User: How can a nanobody grip a surface where charged side chains lie among tyrosines and small nonpolar groups? My site is mainly strands and loops on a DUF317 domain-containing protein from Micromonosporaceae.

Target: MGSDAPVTPTPRVAAYVQALLARYPDLTTEAGEDSPWSAGPLINEARGPLVYFPMVWSRCEETSEWAAHLAKEHGLNCYDPQWNQLRTPFRESWRFKLTSARGRPFQDPDADLIRRVLVRLSPDNCYAVLTRADDWYVRVGYGEQAGARAGWYALERRDGVLDQHFRTELTDVEEVVRAFVGFMEGAPPSPLRHRGGGLRA

Starting nanobody: EVQLVESGGGLVQAGESLRLSCAASGSFFMFDVMGWYRQPPGKQREGVAAIINLDKIKYAESVKGRFAISKANAKNTVYLQMNSLRPEDTAVYYCKVEKYKKSYWGQGTQVTVSS

Here is the predicted structure of the unmutated complex.
Amino acid sequence: MGSDAPVTPTPRVAAYVQALLARYPDLTTEAGEDSPWSAGPLINEARGPLVYFPMVWSRCEETSEWAAHLAKEHGLNCYDPQWNQLRTPFRESWRFKLTSARGRPFQDPDADLIRRVLVRLSPDNCYAVLTRADDWYVRVGYGEQAGARAGWYALERRDGVLDQHFRTELTDVEEVVRAFVGFMEGAPPSPLRHRGGGLRA
Amino acid sequence: EVQLVESGGGLVQAGESLRLSCAASGSFFMFDVMGWYRQPPGKQREGVAAIINLDKIKYAESVKGRFAISKANAKNTVYLQMNSLRPEDTAVYYCKVEKYKKSYWGQGTQVTVSS
Repeated sequence: MGSDAPVTPTPRVAAYVQALLARYPDLTTEAGEDSPWSAGPLINEARGPLVYFPMVWSRCEETSEWAAHLAKEHGLNCYDPQWNQLRTPFRESWRFKLTSARGRPFQDPDADLIRRVLVRLSPDNCYAVLTRADDWYVRVGYGEQAGARAGWYALERRDGVLDQHFRTELTDVEEVVRAFVGFMEGAPPSPLRHRGGGLRA
Repeated sequence: EVQLVESGGGLVQAGESLRLSCAASGSFFMFDVMGWYRQPPGKQREGVAAIINLDKIKYAESVKGRFAISKANAKNTVYLQMNSLRPEDTAVYYCKVEKYKKSYWGQGTQVTVSS
């Protein structure tokens, strides 16, 4: 029951909603039948400084990236509840990029986001990669589809100075999180075991 | 031990589109490079498009804006969407993957673009 009563959207939010509708017509119109929205009229989802616009699943990724970019142009923050994270537009300048099999990419993630991505690994979302801008990386595969034992993580790292690849298998996702965070922060990762040999810290 | 099978080639008219597929056998999809190469008649094999480290995409200058590389992670498959085809795109197209400095090549699929 809380605060469902209408609150007039701010002029900035109202302008943003109009810009969204200029690209994808409202569900209340004939043209809106093909729009990505799942609720309409879209302006009714705007309250004060906030707008929530649910979308059909099949259109969500492409539309959400565009909508976040448009929000930045209107001086608005975009919150991504799936990842519990403020969404920022992609920049040309970044130090780290985090990608996964099924998720969208993130630039310069914090430790919390890294953990949230890694705990979602599954047979259907079987890898994640944290790449430094100079193509050094740490990456992880989950399960047999990624060449590990079922329920295991195959952790890999590229040492670009020596152009060597290191691989070990782990059962604890928190060890994978520490390796990713350590790589990003420049600290040595936890000791990795190479297949056919080991590494020591 | 990794086998690659290309499909989707054929004969088309200039300006038309084709989509190539490359299915990889094996239990490990974490390749370092996944890409497409082509060999035009009487010429050396040349790179067309690649996905590097499951993320970075590179294209040959001659195909930028017309071709798009993509992958289907759950199917161990890489695709090449070829739009606005020209006669000079005529070639045998090969899929290539790399893991730990070892390369695996497909058998090739012929693409012929008539004017």

Expert: It has to cover nonpolar surface while finding partners for the polar groups it takes out of water. All structures here are computed, and each mutation's effect is inferred from a model's scoring of the interface rather than measured. Numbering runs sequentially along each chain, with no antibody scheme.

User: What do D32E in CDR1 and D55Y in CDR2 do together?

Expert: The pair is predicted to be harmless but no improvement, so the start remains the current lead. Binder D32 hydrogen-bonds to target Y137 and forms a salt bridge with R139, whereas the longer glutamate bonds to target H165. Y55 gives up a salt bridge with target K97 to rest against T131. The nanobody shifts, separating its M30 from target Y127 and its K56 from target D135.

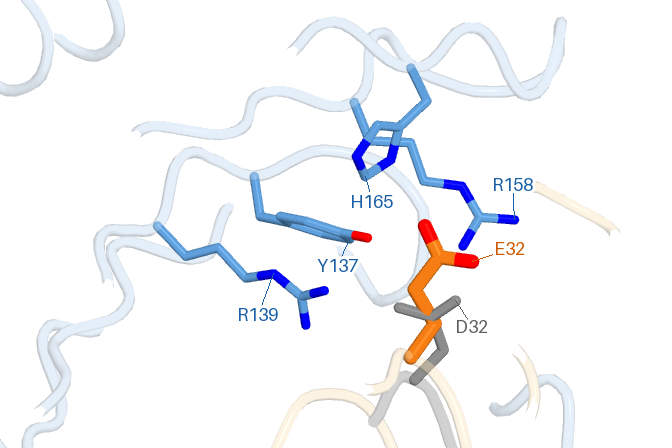
D32E is shown with the old side chain gray, the new one orange, and target Y137, R139, R158 and H165 blue. Throughout, dashed lines are the polar contacts of just the one model drawn; the text follows the consensus of the predictions, so the two can differ.

User: What about D32L alone?

Expert: It is expected to reduce affinity. The variant cannot be placed reliably, but leucine can reproduce neither of aspartate's polar links to target Y137 and R139, which probably explains the loss.

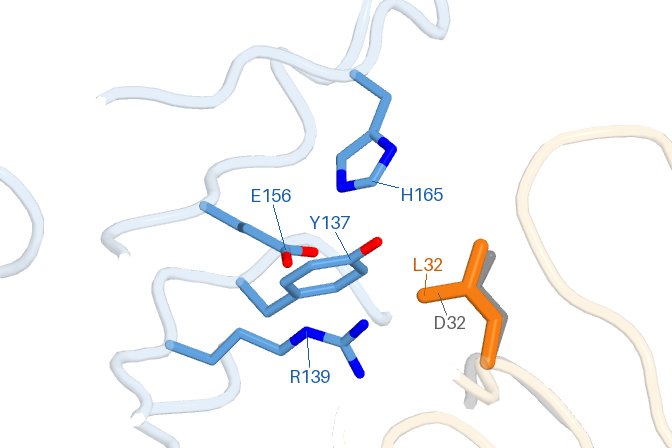
D32L is shown with target Y137, R139, E156 and H165.

User: And D32E with S27T, also in CDR1?

Expert: This variant is a poorer predicted binder, with no dependable pose. Binder S27 only grazes target E144 and Q145, so disturbing the D32 bridge to target R139 is a plausible cause, though neither mutation is isolated.

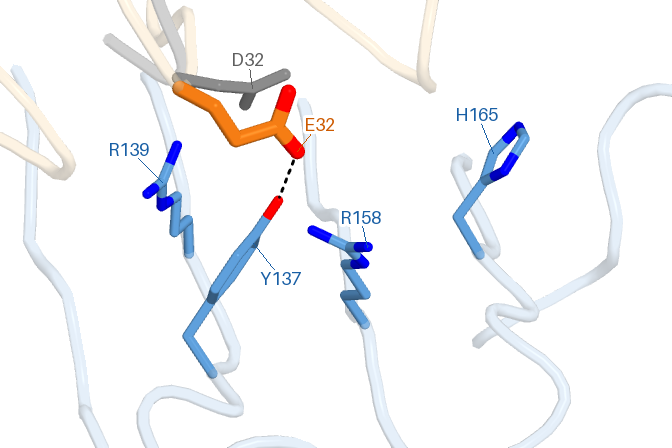
D32E appears beside target Y137, R139, R158 and H165.

User: How does F28I in CDR1 fare?

Expert: It is predicted to diminish binding. The phenylalanine just brushes the target loop at Q145, A146 and G147, and the variant's placement is uncertain, so the contacts leave the loss unexplained.

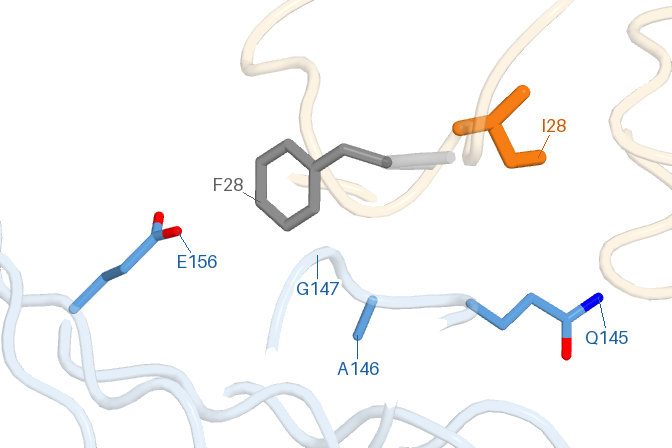
F28I is laid onto the earlier pose near target Q145, A146 and G147.

User: What about F29Q next door?

Expert: F29Q is expected to enhance affinity, and this variant becomes the current lead. Phenylalanine hardly reaches target Q145, glutamine holds no lasting contact, and binder N53 loses a hydrogen bond to target T131. None of that explains the gain, though a polar group may suit a position so little covered by the target.

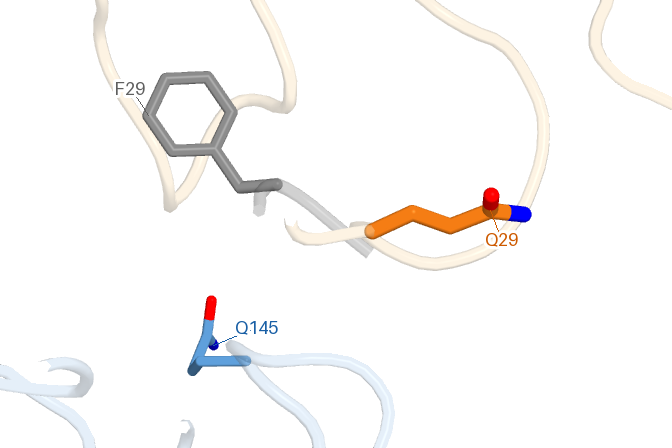
F29Q is shown beside target Q145.

User: Suppose D32P is combined with N53Q in CDR2.

Expert: The result is far inferior by the score, and has no reliable pose. In the current lead, binder D32 and N53 both engage target Y137 and R139. Proline removes the charge and restricts the backbone, while glutamine extends the amide's reach; either could upset that arrangement.

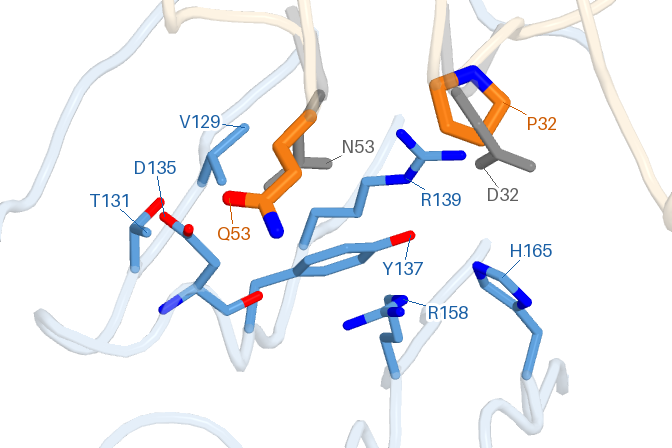
D32P and N53Q are laid onto the earlier pose near target Y137, R139 and R158.

User: And N53D with L54P, both in CDR2?

Expert: Together they are predicted to be very harmful. Binder N53 hydrogen-bonds to target R139, and L54 lies against target Y127 and V129. The new geometry is uncertain, but proline may sacrifice that hydrophobic packing, and the added charge may also matter.

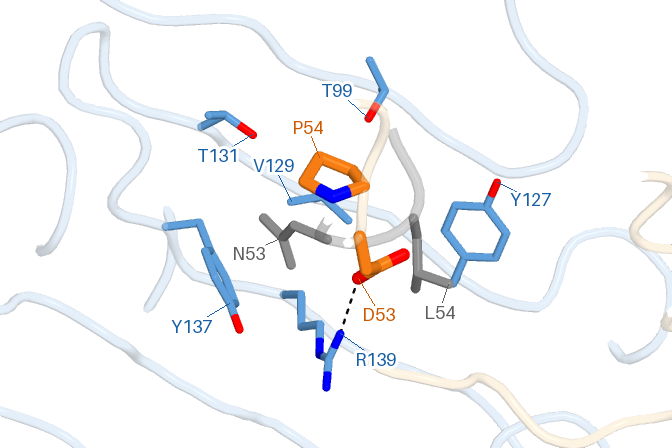
N53D and L54P are shown with target Y127, V129, Y137 and R139.

User: What happens with F28Y and F31W in CDR1?

Expert: They are predicted to boost binding greatly, and both join the current lead. Binder F28 packs against target Q145 and A146, with a backbone hydrogen bond to G147; Y28 lies on A146 and G147. Where F31 only skims target R139, W31 makes a backbone hydrogen bond to it. Binder Q29 gains packing and a backbone bond with target Q145, and binder D32 gains a bridge to target R158, although M30 leaves target V140. The whole loop may be better seated, but neither mutation can take sole credit.

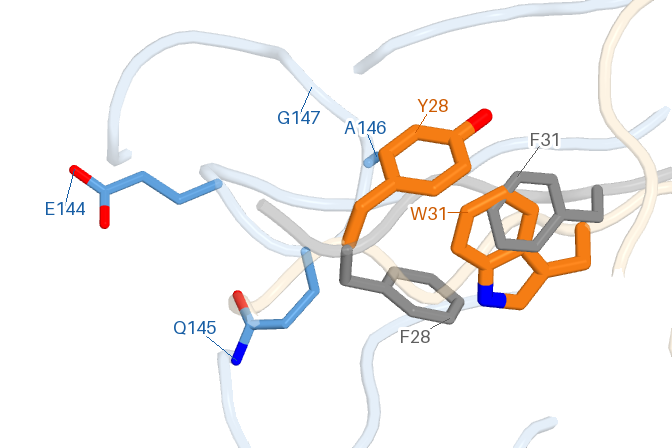
F28Y and F31W are shown with target E144, Q145, A146 and G147.

User: What does Y28L then do?

Expert: It is expected to reduce affinity sharply. Leucine makes only glancing contact with target A146 and G147, where tyrosine sits snugly. Binder M30 regains target V140, but the backbone bond to target Q145 and the bridge to target R158 vanish, suggesting that leucine unsettles its neighbours.

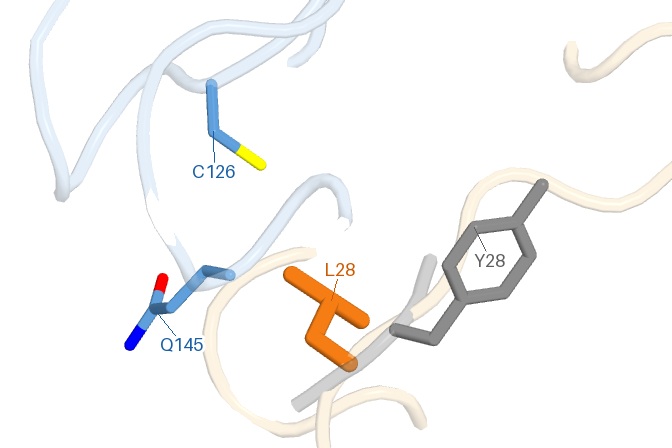
Y28L is shown near target C126 and Q145, with the old binder laid onto the new pose.

User: How about D55Q together with Y100D in CDR3?

Expert: This variant is a better predicted binder and becomes the current lead. Q55 trades the salt bridge with target K97 for packing against it and hydrogen bonds to its backbone, T99 and T131. Position 100 exchanges packing on target H165 for a salt bridge with R158, and binder framework R19 pairs with target D34. Either mutation, or both, could supply the gain.

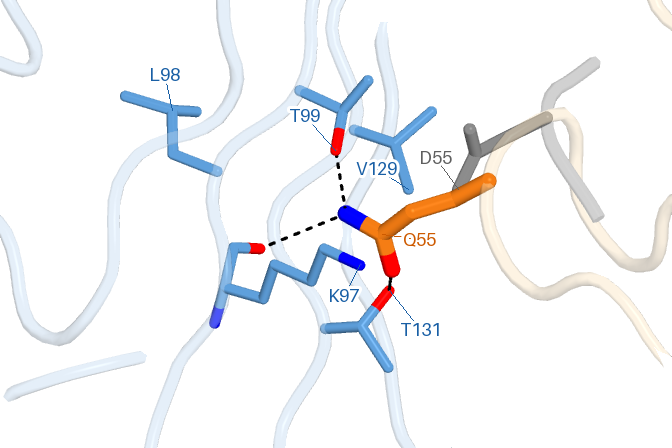
D55Q is shown with target K97, T99 and T131.

User: And Y59R in CDR2 with K101R in CDR3?

Expert: They are about level by the score, so neither is kept. Binder Y59 and K101 only brush target L199 and D163, respectively. In a shifted pose, R59 grazes target W83 and Q85, while R101 bridges to target E62 and D163 and hydrogen-bonds to Y24. Its closeness to the target's positive R23 and R158, plus the loss of binder R19's bridge, may offset those gains.

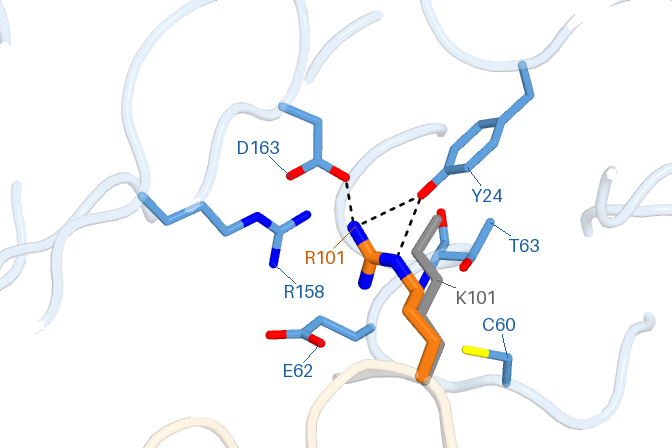
K101R is shown near target Y24, E62, R158 and D163, with the old binder laid onto the new pose.

User: What of N53R and I57P in CDR2?

Expert: They are predicted to diminish binding severely, leaving no trustworthy pose. Arginine would put a positive charge where N53 bonds to target R139, and proline could distort the backbone where I57 rests on target E62.

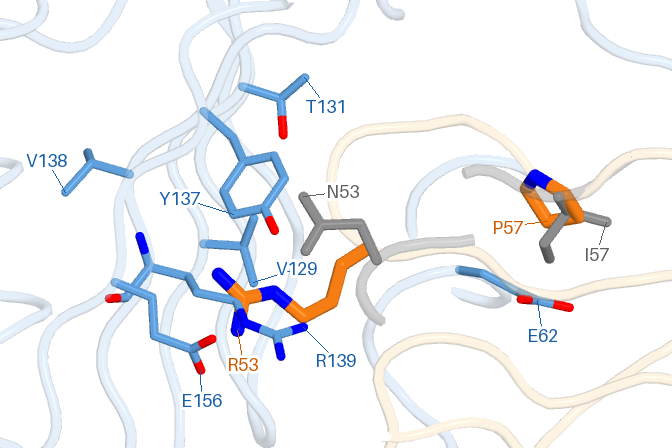
N53R and I57P are laid onto the earlier pose near target E62, Y137 and R139.

User: How do L54F and D100G compare?

Expert: That variant is inferior by the score. Phenylalanine still covers target Y127 and V129, but glycine forfeits the bridge to target R158. The nanobody moves, losing framework links from R19 to target D34 and from K71 to target Y127. Added bulk or lost charge could be responsible.

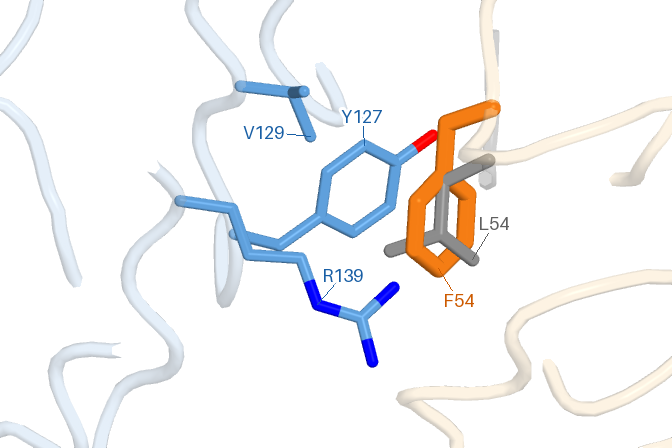
L54F is shown with target Y127, V129 and R139.

User: What follows from D32N with Q55P?

Expert: A large drop in affinity is expected, and the pose is unresolved. Neutral asparagine cannot keep the salt bridges to target R139 and R158, and proline lacks the amide that bonds to target K97, T99 and T131. Both losses may contribute.

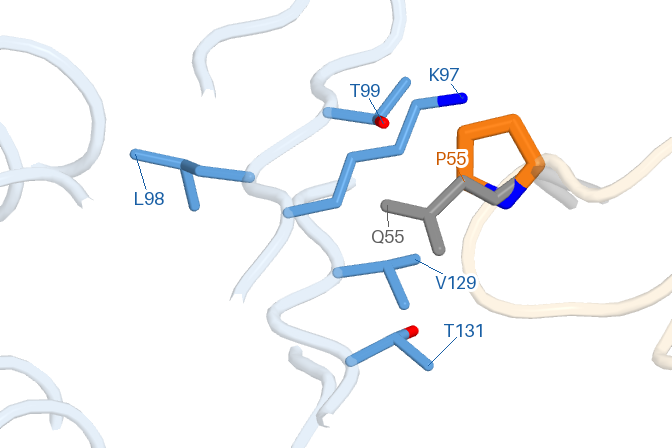
Q55P is laid onto the earlier pose near target K97, T99 and T131.

User: And S27A with Y28S?

Expert: Predicted binding is about unchanged, and the current lead stays. A27 loses a faint touch on target E144 and Q145, while S28 keeps target A146 but not G147. The pose shifts, and binder R19 and Q29 lose some contact. Evidently a ring at 28 is dispensable in this pairing.

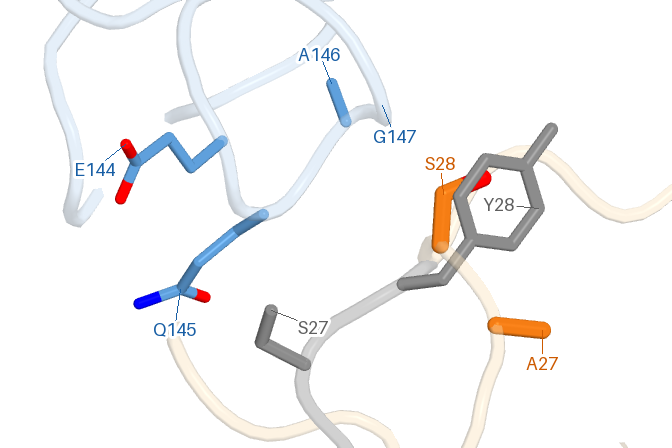
S27A and Y28S are shown with target E144, Q145, A146 and G147.

User: What about Q55F with K96G in CDR3?

Expert: This is a much poorer predicted binder. F55 lies against target V129 and T131 without glutamine's hydrogen bonds. As the nanobody shifts, its D32 nears the like-charged target E156 and its R19 leaves target D34. Binder K96 has no stable target contact, but glycine there might loosen CDR3, so the cause remains open.

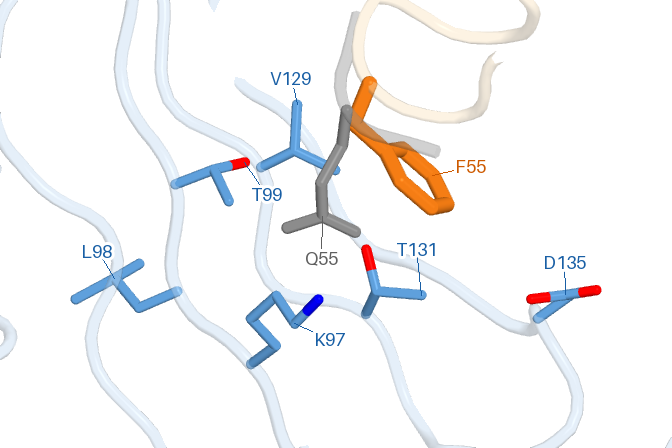
Q55F is shown with target K97, T99, V129 and T131.

User: What does M30Q in CDR1 do?

Expert: It is predicted to be very harmful. Methionine nestles among target Y127, R139, G141 and A146, with a backbone hydrogen bond to R139. The variant has no convincing placement; glutamine is similar in length but probably too polar for that niche.

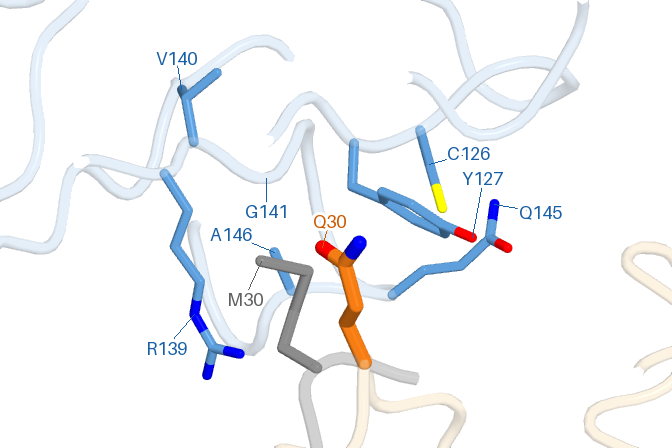
M30Q is laid onto the earlier pose near target Y127, R139, G141 and A146.

User: And S27L with Y28D?

Expert: The pair is predicted to be harmless, without displacing the current lead. L27 loses serine's faint contacts, and D28 lies on target A146 and G147 as tyrosine does. Binder R19 loses its bridge, while binder K99 no longer crowds the positive target R139, perhaps compensating.

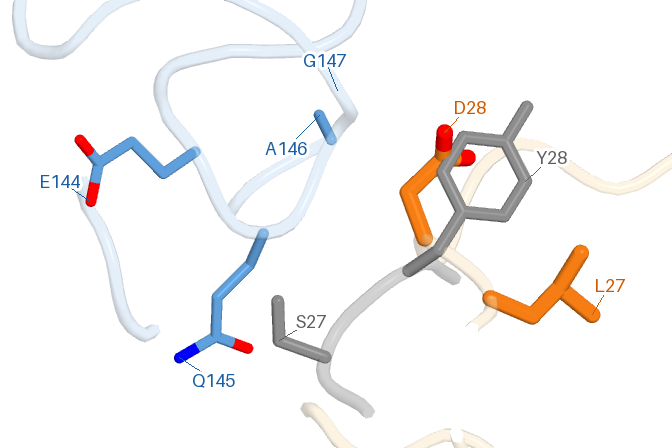
S27L and Y28D are shown with target E144, Q145, A146 and G147.

User: Which design is best overall?

Expert: The one carrying F28Y, F29Q, F31W, D55Q and Y100D is a far better predicted binder than the start, with a confidently modelled interface.

Final nanobody: EVQLVESGGGLVQAGESLRLSCAASGSYQMWDVMGWYRQPPGKQREGVAAIINLQKIKYAESVKGRFAISKANAKNTVYLQMNSLRPEDTAVYYCKVEKDKKSYWGQGTQVTVSS

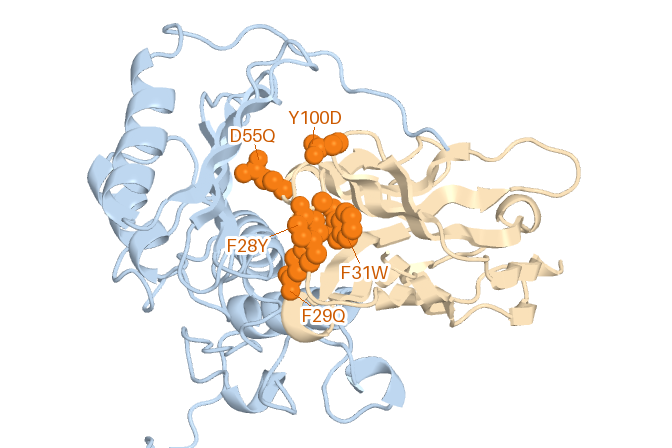
The whole final complex shows the target pale blue and the binder pale orange, with side chains that differ from the start as orange spheres.

User: So what does this target want from a binder?

Expert: The predictions favor hydrophobic packing flanked by matched polar groups. Binder M30 and L54 supply nonpolar side chains around target Y127. Aspartate at 32 meets target R139 and R158, with another at 100 also pairing with R158. Neutral amides suit 53, beside target R139, and 55, beside target K97, T99 and T131, although Q55 and D100 are supported as a pair.

In CDR1, they favor glutamine at 29 and the combination of Y28 with W31. Position 28 also accepts serine or aspartate alongside changes at 27, while isoleucine and leucine fare poorly. They argue against leucine at 32 and glutamine at 30. With less certainty, since these come paired with other mutations, they also disfavor replacing N53 or putting proline at 32, 54, 55 or 57.